# Side-chain substitutions in a minibinder against a Bradyrhizobium DUF4238 protein

The starting design is a 93-residue helical minibinder modelled against a DUF4238 domain-containing protein from Bradyrhizobium. The target sequence may represent one domain of that protein.

Target: MNRLLIGSADKTNLLLQLLQNETTVTVIDPTGELARAAANRLPPALTQRALYFDPADMARPVGLNVLEKVSTDDRHRVTEQLCAYFEAMWPNGWGAQSNYILANCLRLLLDSNETLLGTIKLLTDPTFSEQLLRRCRDPIVRANWNVINSWDQRQRQAALAPLQNKLGTLLMSPMIRNIVGQTRTTFSNKTTVIIANLDRAKLGDITARLLGGLLITRSTGHVIINDYGFFSAPLPLPERRFTIAVNFLDELSLRLRNDVLGIEQKFVFKTHKKDADELSFHVRLMNPRVLVDLDPGEVRTAAGFLYPERPPSLNRLKALKRRTKACHTRTRLKVERDIQKFMG

Starting design: GESWLEDPRYLEVAWRGTMSPEEKREFRRMIREEYREELRDIREEFRENIRAVRRAGGPDAEREARAYYREDLEMLRKGFREDREDVAETRNV

Predicted starting complex, target first:
């Protein structure tokens, strides 16, 4: 059952309660506080199946290659998903030609088990595209690249510049590059619990949004998204079981707002009049003022009022960090050395 | 509590791809100090856990607490080995 937590009050206690007994879950947290609190409350038996994803720890980047080992039958779908996500991140600057070029880049990279960093190399180094084309078995992708490679300098510059500008700026970040530029994802499907500390103050907004979206494409099971309003521009509602926390309906587009209001289970925290008017019916209240006047820790559902208690800490954050460091990272020195060799 | 890999001098080494003998000695010292600090933390966490388990649990709970402690130590030793190898494998200036 999908869940909506909505209102301006702190939702951490309820989110932590909803995480209890979850053994296959991805937590996406742009504040950092929920991620740390969740990691501290991780049952010790789950430590061996959990990953603390902390991109701000630039010293030991987790590897996340979203192009790794995608089956032949899934490559088109993965390409479409990634292109749609990148378009959503730059809605005013992403044209049909940029989408076409990125799609064809991704199709070559997927066939050769390369990384997103290979997009830059494909756009700048024709020997790299020739190398990957020798292994390409899709006749349409091959034909498309024959056309792209036939363009003169003026045509290439005009067609490629918008994509180069966006990807080049994004991949200039060592924080992003050292995660997505590793050829092997450093965790497997045996990692069923992912706690992502995507603290905006440390990562910046673009990095937090990108990495959150990429983790969701790799996730299985329940997806929990704290502060979904922050992600909503590039990130649609997940197609799998989800729990989202939203501060205000006005953070969402009108279409997304209607989808969010349709979520089956609603937990309404203290909110303002405008949202209270929209939400009161959904939680069986005749008077929206009740939602305005909730205590900060109080929650209204269709079944009545709740007052979620904070689950006790088990002090497991450090242990999870140690396991992630030992099992699911590579040092920055090794990663940057490999990237330098790749970029040549 | 800060990792030796967060030292600003490491960022410079990472891009340069080499270490002087003096830099290797300093990073080895930092790695050992980090190891000692983390080991103290693991031991204190275990002492707290085992006290709680003895008050309220039984032999099965004690066995689990000791197993988790052993895992924490194993992960620490693995990380320490990898850190030492990183320094040793870096080319000299």
């Amino acid at each position: 059952m999908n869940r909506l937590l909505i209102g301006s009050a702190d939702k951490t206690n309820l989110l932590l309660q909803l995480l209890q007994n979850e053994t296959t879950v991805t937590v996406i947290d742009p504040t950092g506080e929920l991620a740390r609190a969740a990691a501290n409350r991780l049952p010790p038996a789950l430590t061996q199946r959990a990953l603390y994803f902390d991109p701000a720890d630039m010293a030991r980047p987790v590897g996340l290659n979203v192009l790794e080992k995608v089956s032949t039958d899934d490559r088109h779908r993965v390409t479409e998903q990634l292109c749609a996500y990148f378009e959503a991140m730059w809605p005013n600057g992403w044209g049909a030609q940029s989408n076409y070029i990125l799609a064809n880049c991704l199709r070559l990279l997927l066939d050769s088990n390369e990384t997103l960093l290979g997009t830059i190399k494909l756009l700048t180094d024709p020997t790299f595209s020739e190398q990957l084309l020798r292994r390409c078995r899709d006749p349409i992708v091959r034909a498309n690249w024959n056309v792209i490679n036939s363009w003169d300098q003026r045509q290439r510059q005009a067609a490629l510049a918008p994509l180069q500008n966006k990807l080049g700026t994004l991949l200039m970040s060592p924080m992003i590059r050292n995660i997505v530029g590793q050829t092997r994802t450093t965790f497997s499907n045996k990692t069923t619990v992912i706690i992502a500390n995507l603290d905006r103050a440390k990562l910046g907004d673009i990095t937090a949004r990108l990495l959150g979206g990429l983790l969701i494409t790799r996730s299985t099971g329940h997806v929990i998204i704290n502060d979904y309003g922050f992600f909503s521009a590039p990130l649609p509602l997940p197609e799998r079981r989800f729990t989202i926390a939203v501060n205000f309906l006005d953070e969402l587009s009108l279409r997304l707002r209607n989808d969010v209001l349709g979520i089956e289970q609603k937990f309404v925290f203290k909110t303002h009049k405008k949202d209270a008017d929209e939400l009161s019916f959904h939680v069986r209240l005749m008077n929206p003022r009740v939602l305005v006047d909730l205590d900060p820790g109080e929650v209204r559902t269709a079944a009545g009022f709740l007052y979620p208690e904070r689950p006790p800490s088990l002090n497991r954050l450090k242990a999870l960090k140690r396991r992630t460091k030992a099992c699911h990272t590579r040092t920055r020195l090794k990663v940057e050395r490999d990237i330098q060799k790749f970029m040549g | 509590g800060e990792s030796w890999l967060e030292d600003p001098r490491y960022l410079e080494v990472a891009w340069r791809g080499t270490m002087s003998p003096e830099e290797k000695r300093e990073f080895r010292r930092m790695i050992r100090e980090e190891y000692r600090e983390e080991l103290r933390d693991i031991r204190e966490e275990f002492r707290e856990n085992i006290r709680a388990v003895r008050r309220a649990g039984g032999p099965d709970a004690e066995r689990e607490a000791r197993a988790y402690y052993r895992e924490d130590l194993e992960m620490l030793r693995k990380g320490f080995r990898e850190d030492r190898e990183d320094v040793a494998e870096t080319r000299n200036v």

Binder helices 2 and 3 lie against a basic, largely helical surface of the target. From helix 2, Asp41 and Glu45 form salt bridges with target Lys318 and Arg322. Helix 3 runs from Tyr68, on target Pro44 and Ala45, past target Arg323 and Ala326 to Asp86, beside target Thr331 and Lys334. Helix 1 meets target Leu333 and Gln340, and the loop before it rests on target Ala59 and Arg60.

All structures and outcomes here come from computation, not from experiment. Each step makes a substitution in the binder and is compared with the template, the highest-ranking design up to that point.

## Helix 3 opposite Arg323

In step 1, M75D is expected to enhance affinity. Met75 lies against target Arg323 and Ala326, and aspartate keeps both contacts while adding a salt bridge to Arg323. The gain probably comes from giving this arginine a partner of opposite charge. The variant becomes the template.

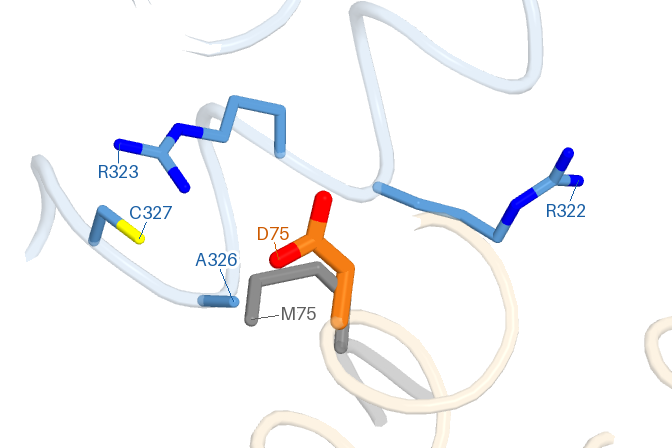
M75D beside target Arg322, Arg323, Ala326 and Cys327, with the old side chain in gray, the new one in orange and target residues in blue. Each close-up shows one of several predicted models, with close polar atoms joined by dashes; the description keeps to bonds found in a majority of the models.

In step 2, D75Q ranks far lower. Glutamine is polar but uncharged, so it cannot reproduce the salt bridge from Asp75 to target Arg323. The model no longer places the binder reliably, which leaves the new contacts unknown. Asp75 stays.

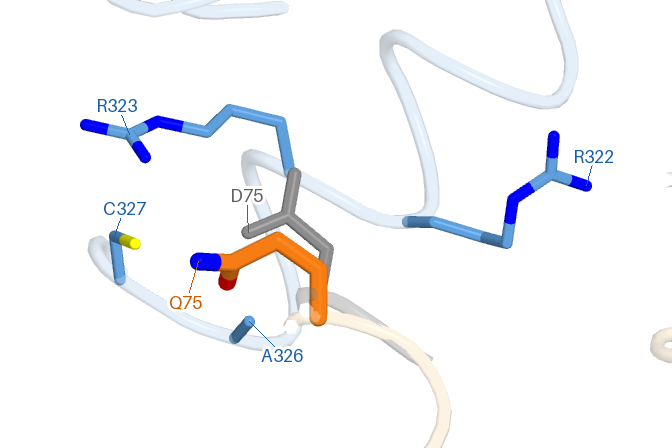
D75Q laid onto the earlier design's pose, with target Arg322, Arg323, Ala326 and Cys327.

## Helix 1 and the polar face of helix 3

L11E, in step 3, leaves predicted affinity about the same. Leu11 of helix 1 only grazes target Arg332, and glutamate makes no lasting contact with the target. An acid near a basic residue apparently adds little unless the two actually pair. The template is unchanged.

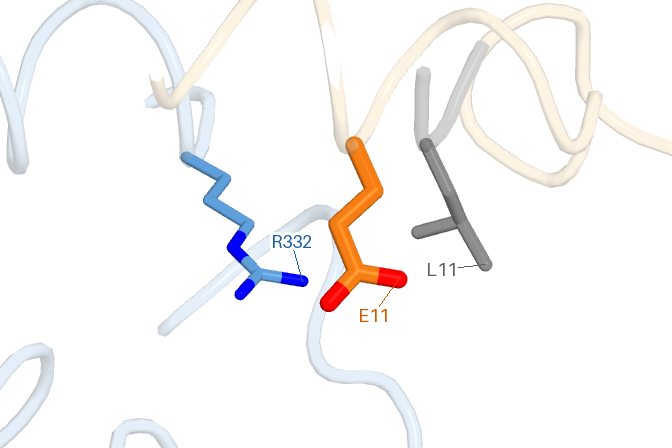
L11E near target Arg332.

With D83N in step 4, predicted affinity is lower. Asp83 in helix 3 forms salt bridges with target Arg60 and Lys325, whereas asparagine keeps only a hydrogen bond to Arg60. The two side chains are nearly the same shape, so charge is the likely difference, and Asp83 is retained.

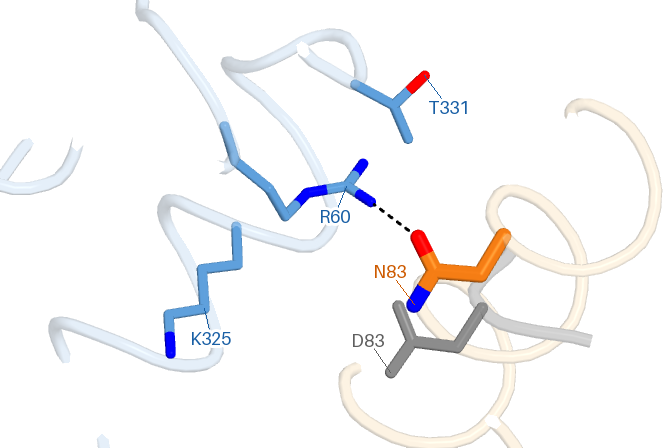
D83N with target Arg60, Lys325 and Thr331.

Step 5, D72F, comes out far behind in the prediction. Asp72 in helix 3 pairs with target Arg316, and phenylalanine replaces that charge with a large nonpolar ring. No dependable binding mode emerges, so the effects of lost charge and added bulk cannot be separated. The substitution is dropped.

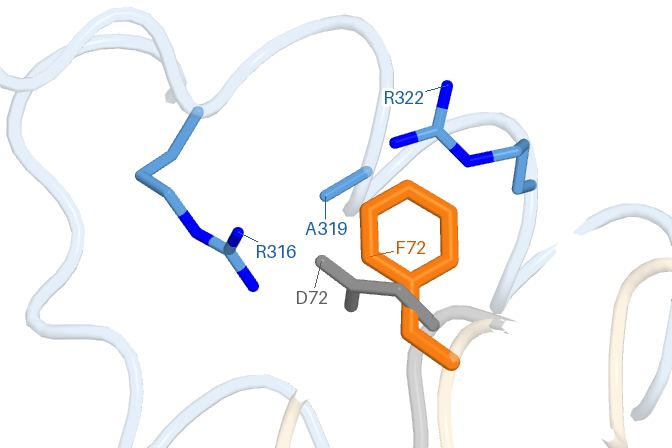
D72F laid onto the earlier design's pose, with target Arg316, Ala319 and Arg322.

In step 6, Y10P ranks about level with the template. Tyr10 in helix 1 rests on target Leu333, while proline only brushes Leu333 and Glu336. Binder Ala14, Asp72 and Asp86 gain contacts with target Glu336, Ala319 and Leu333, respectively, and binder Glu71 leaves target Gln48. These changes may offset one another, and Tyr10 remains.

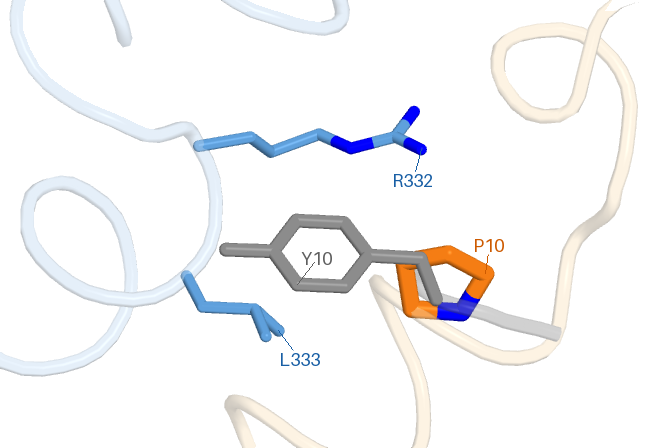
Y10P with target Arg332 and Leu333, the old binder laid onto the new pose.

D86K, in step 7, is expected to reduce affinity sharply. Asp86, late in helix 3, sits against target Thr331 and hydrogen-bonds to it. The lysine variant has no trustworthy placement. Lysine cannot accept a hydrogen bond through its side chain and would bring positive charge near target Lys334, either of which could explain the decline. Asp86 is kept.

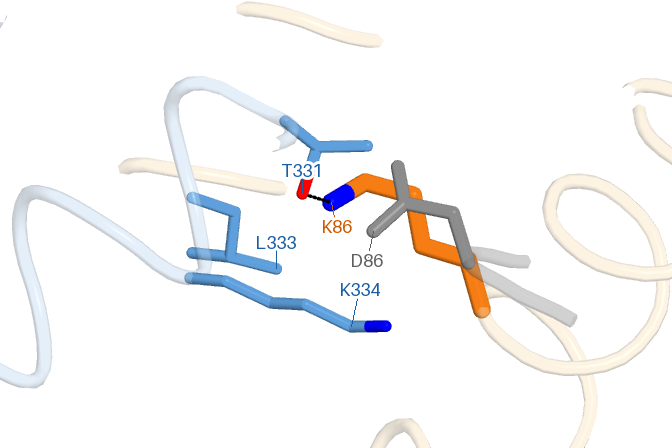
D86K with target Thr331, Leu333 and Lys334.

For D75L in step 8, predicted affinity is much lower. Leucine gives up the salt bridge to target Arg323 and, like glutamine, leaves the binder's position uncertain. Aspartate, the only acid tried here, ranks highest and stays. Charge is probably not the whole explanation, since the original uncharged methionine does support a defined interface.

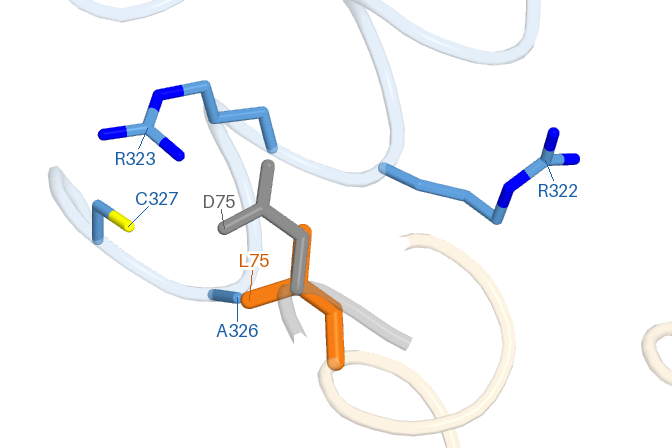
D75L with target Arg322, Arg323, Ala326 and Cys327.

In step 9, E82K comes out ahead in the prediction. Glu82 in helix 3 forms a salt bridge with target Arg60. Lysine instead hydrogen-bonds to the backbone of target Lys325 and Thr329 and lies against Ala326. Nearby, binder Lys78 loses its hydrogen bond to the Ala326 backbone and approaches the like-charged Arg323.

Backbone carbonyls where a helix gives way to a loop are often free to accept hydrogen bonds, which may explain why lysine suits this spot on an otherwise basic surface. The template now carries M75D+E82K.

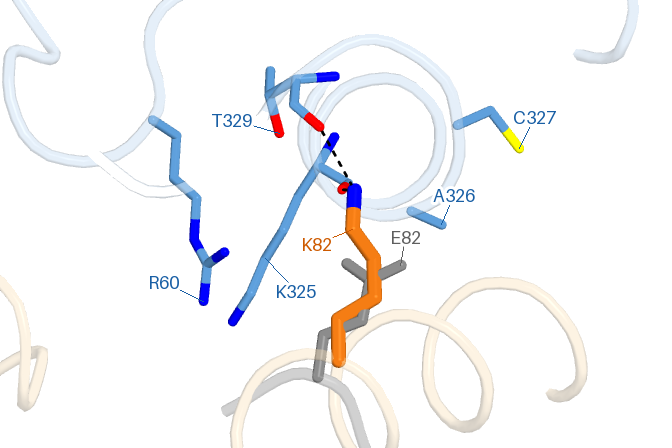
E82K with target Arg60, Lys325, Ala326, Cys327 and Thr329.

## Helix 3 near Pro44 and Arg316

Y68R, in step 10, ranks lower. Tyr68 covers target Pro44 and Ala45. Arginine still touches Pro44 but trades Ala45 for Arg316, bringing like charges together. Binder Glu71 gains a hydrogen bond to target Gln48 and Asp75 gains contact with Ala326, while binder Leu76 leaves Arg322. Repulsion and poorer coverage of the nonpolar patch plausibly outweigh the gains, and Tyr68 stays.

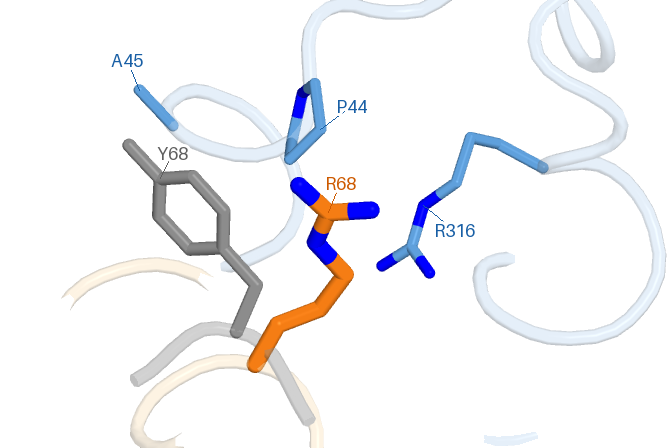
Y68R with target Pro44, Ala45 and Arg316.

In step 11, D72S is expected to reduce affinity. The salt bridge to target Arg316 disappears, and serine scarcely reaches Arg322. Binder Tyr68 moves from target Pro44 and Ala45 to Arg316 and Ala319, Asp75 gains contact with Ala326, and Leu76 loses Arg322. Since both a small and a large neutral residue fall behind, position 72 appears to need its charge. Asp72 is retained.

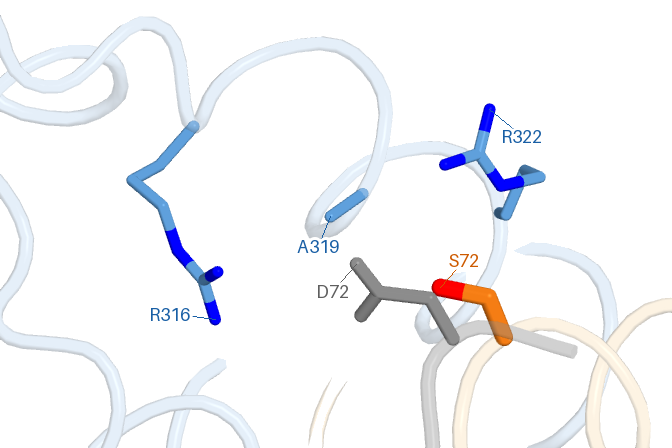
D72S with target Arg316, Ala319 and Arg322.

With Y68D in step 12, predicted affinity falls steeply. Aspartate loses target Ala45 and keeps only a marginal contact with Pro44. Binder Leu76 also leaves target Arg322, and Asp83 loses its salt bridge to Lys325, although Lys78 is no longer close to Arg323. Neither charge substitutes for tyrosine, which suggests that the broad ring is what suits this patch. The template is unchanged.

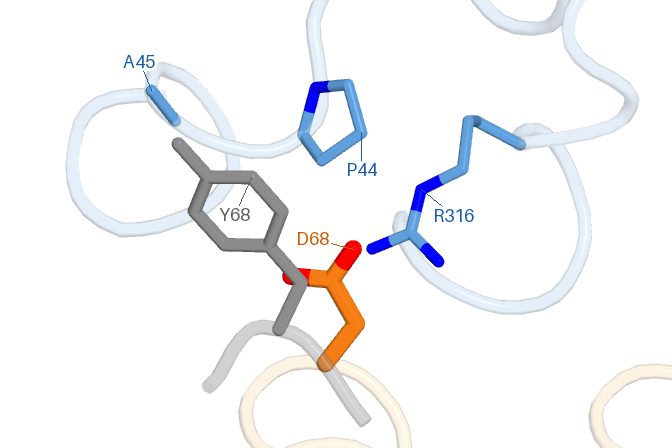
Y68D with target Pro44, Ala45 and Arg316.

## The binder loops and the helices around Arg322

Step 13, G17W, comes out behind in the prediction. Gly17, in the loop after helix 1, lightly touches target Leu333 and Arg337. Tryptophan settles against Leu333 and Gln340, and the binder shifts. Binder Glu85 and Glu89 gain salt bridges to target Lys334 and Arg337, Asp75 meets Ala326, and Lys78 moves away from Arg323. However, binder Leu5 loses target Arg60, and Glu34 loses its salt bridge to Lys325. The displacement may cost more than the new contacts return, and Gly17 is kept.

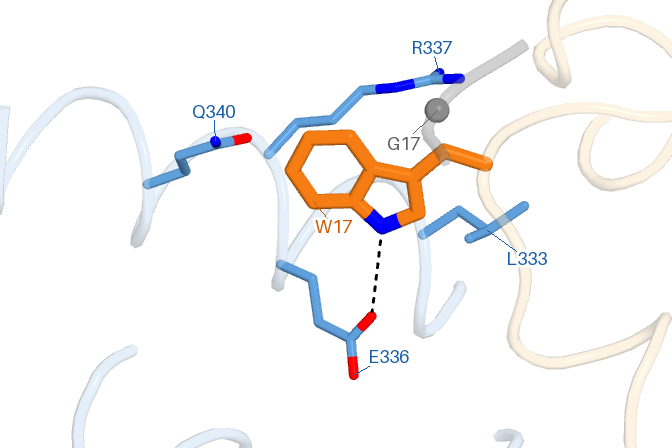
G17W with target Leu333, Glu336, Arg337 and Gln340.

In step 14, E45Y ranks much lower. Glu45 in helix 2 forms salt bridges with target Arg316 and Arg322. The tyrosine variant docks differently, with the ring against target Gln48 and Arg323 and a hydrogen bond to the latter. The glutamate's charge pairs probably help hold helix 2 in place, and Glu45 stays.

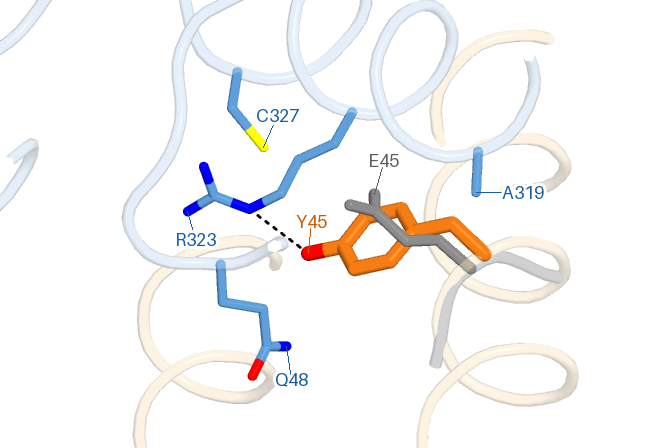
E45Y with target Gln48, Ala319, Arg323 and Cys327, the old binder laid onto the new pose.

L5F, in step 15, has little effect on predicted affinity. In the N-terminal loop, phenylalanine rests on target Ala59 and Arg60 just as leucine does, and binder Lys78 is no longer near target Arg323. The site seems to accept either nonpolar side chain without rewarding the larger one, so Leu5 remains.

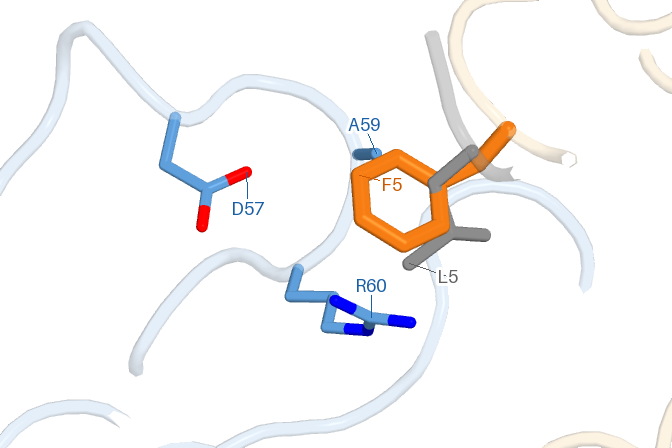
L5F with target Asp57, Ala59 and Arg60.

For G79T in step 16, predicted affinity is higher. Gly79 in helix 3 makes only slight contact with target Lys325 and Ala326, whereas threonine hydrogen-bonds to the Ala326 backbone. Binder Glu34 switches its salt bridge from target Lys325 to Arg60, and Asp72 switches from Arg316 to Arg322. Binder Leu5 gains target Thr331, and Glu71 loses Gln48. The new hydrogen bond is a plausible source of the gain, though the rearrangements may contribute. G79T joins the template.

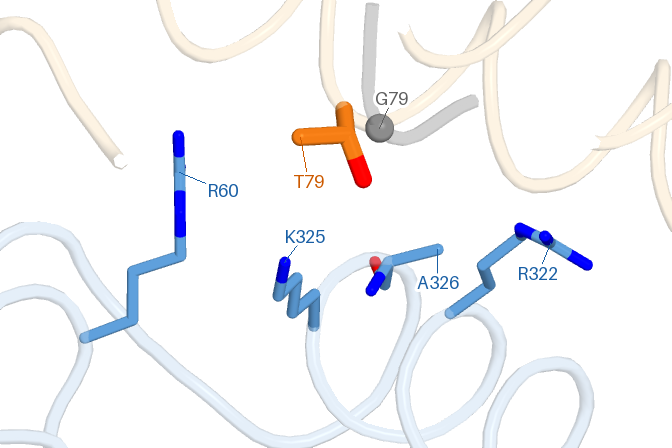
G79T with target Arg60, Arg322, Lys325 and Ala326.

In step 17, I42K is expected to reduce affinity greatly. Ile42 in helix 2 lies against target Arg322, and with lysine the model finds no convincing arrangement of the complex. A positive charge in place of this nonpolar contact would probably repel the arginine. Ile42 is retained.

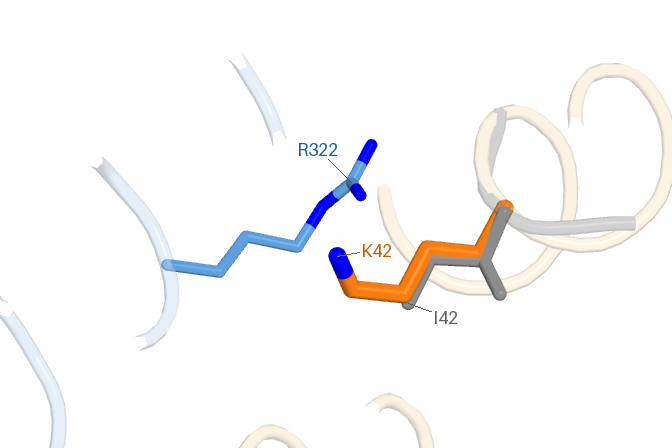
I42K laid onto the earlier design's pose, with target Arg322.

## The resulting interface

The best design overall carries M75D+G79T+E82K, all in helix 3. It ranks far above the starting design, and its interface is predicted with confidence.

Final design: GESWLEDPRYLEVAWRGTMSPEEKREFRRMIREEYREELRDIREEFRENIRAVRRAGGPDAEREARAYYREDLEDLRKTFRKDREDVAETRNV

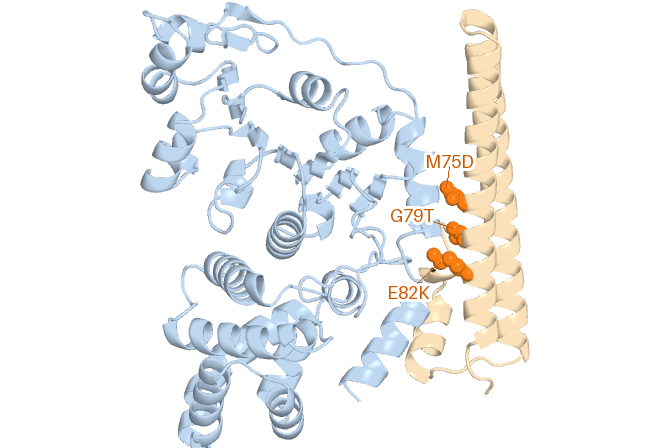
The final complex, with the target in pale blue, the binder in pale orange and the side chains that differ from the start as orange spheres.

The predictions favor a binder that meets this basic surface with well-placed acids. Glu45 and Asp72 pair with target Arg322, Asp75 with Arg323, Asp83 with Arg60, and Asp86 with Lys334 while also hydrogen-bonding to Thr331. Around the target backbone from Lys325 to Thr329, they favor hydrogen-bond donors, here Thr79 and Lys82. They also favor an aromatic ring at binder position 68, over target Pro44 and Ala45, and a nonpolar side chain at 42, against Arg322.

Binder positions 5, 10 and 11 tolerate the substitutions tried but gain nothing from them. The changes to avoid, by these predictions, are neutralizing the acids at 45, 72, 75 or 83, placing lysine at 42 or 86, putting either charge at 68, and adding a bulky residue at 17.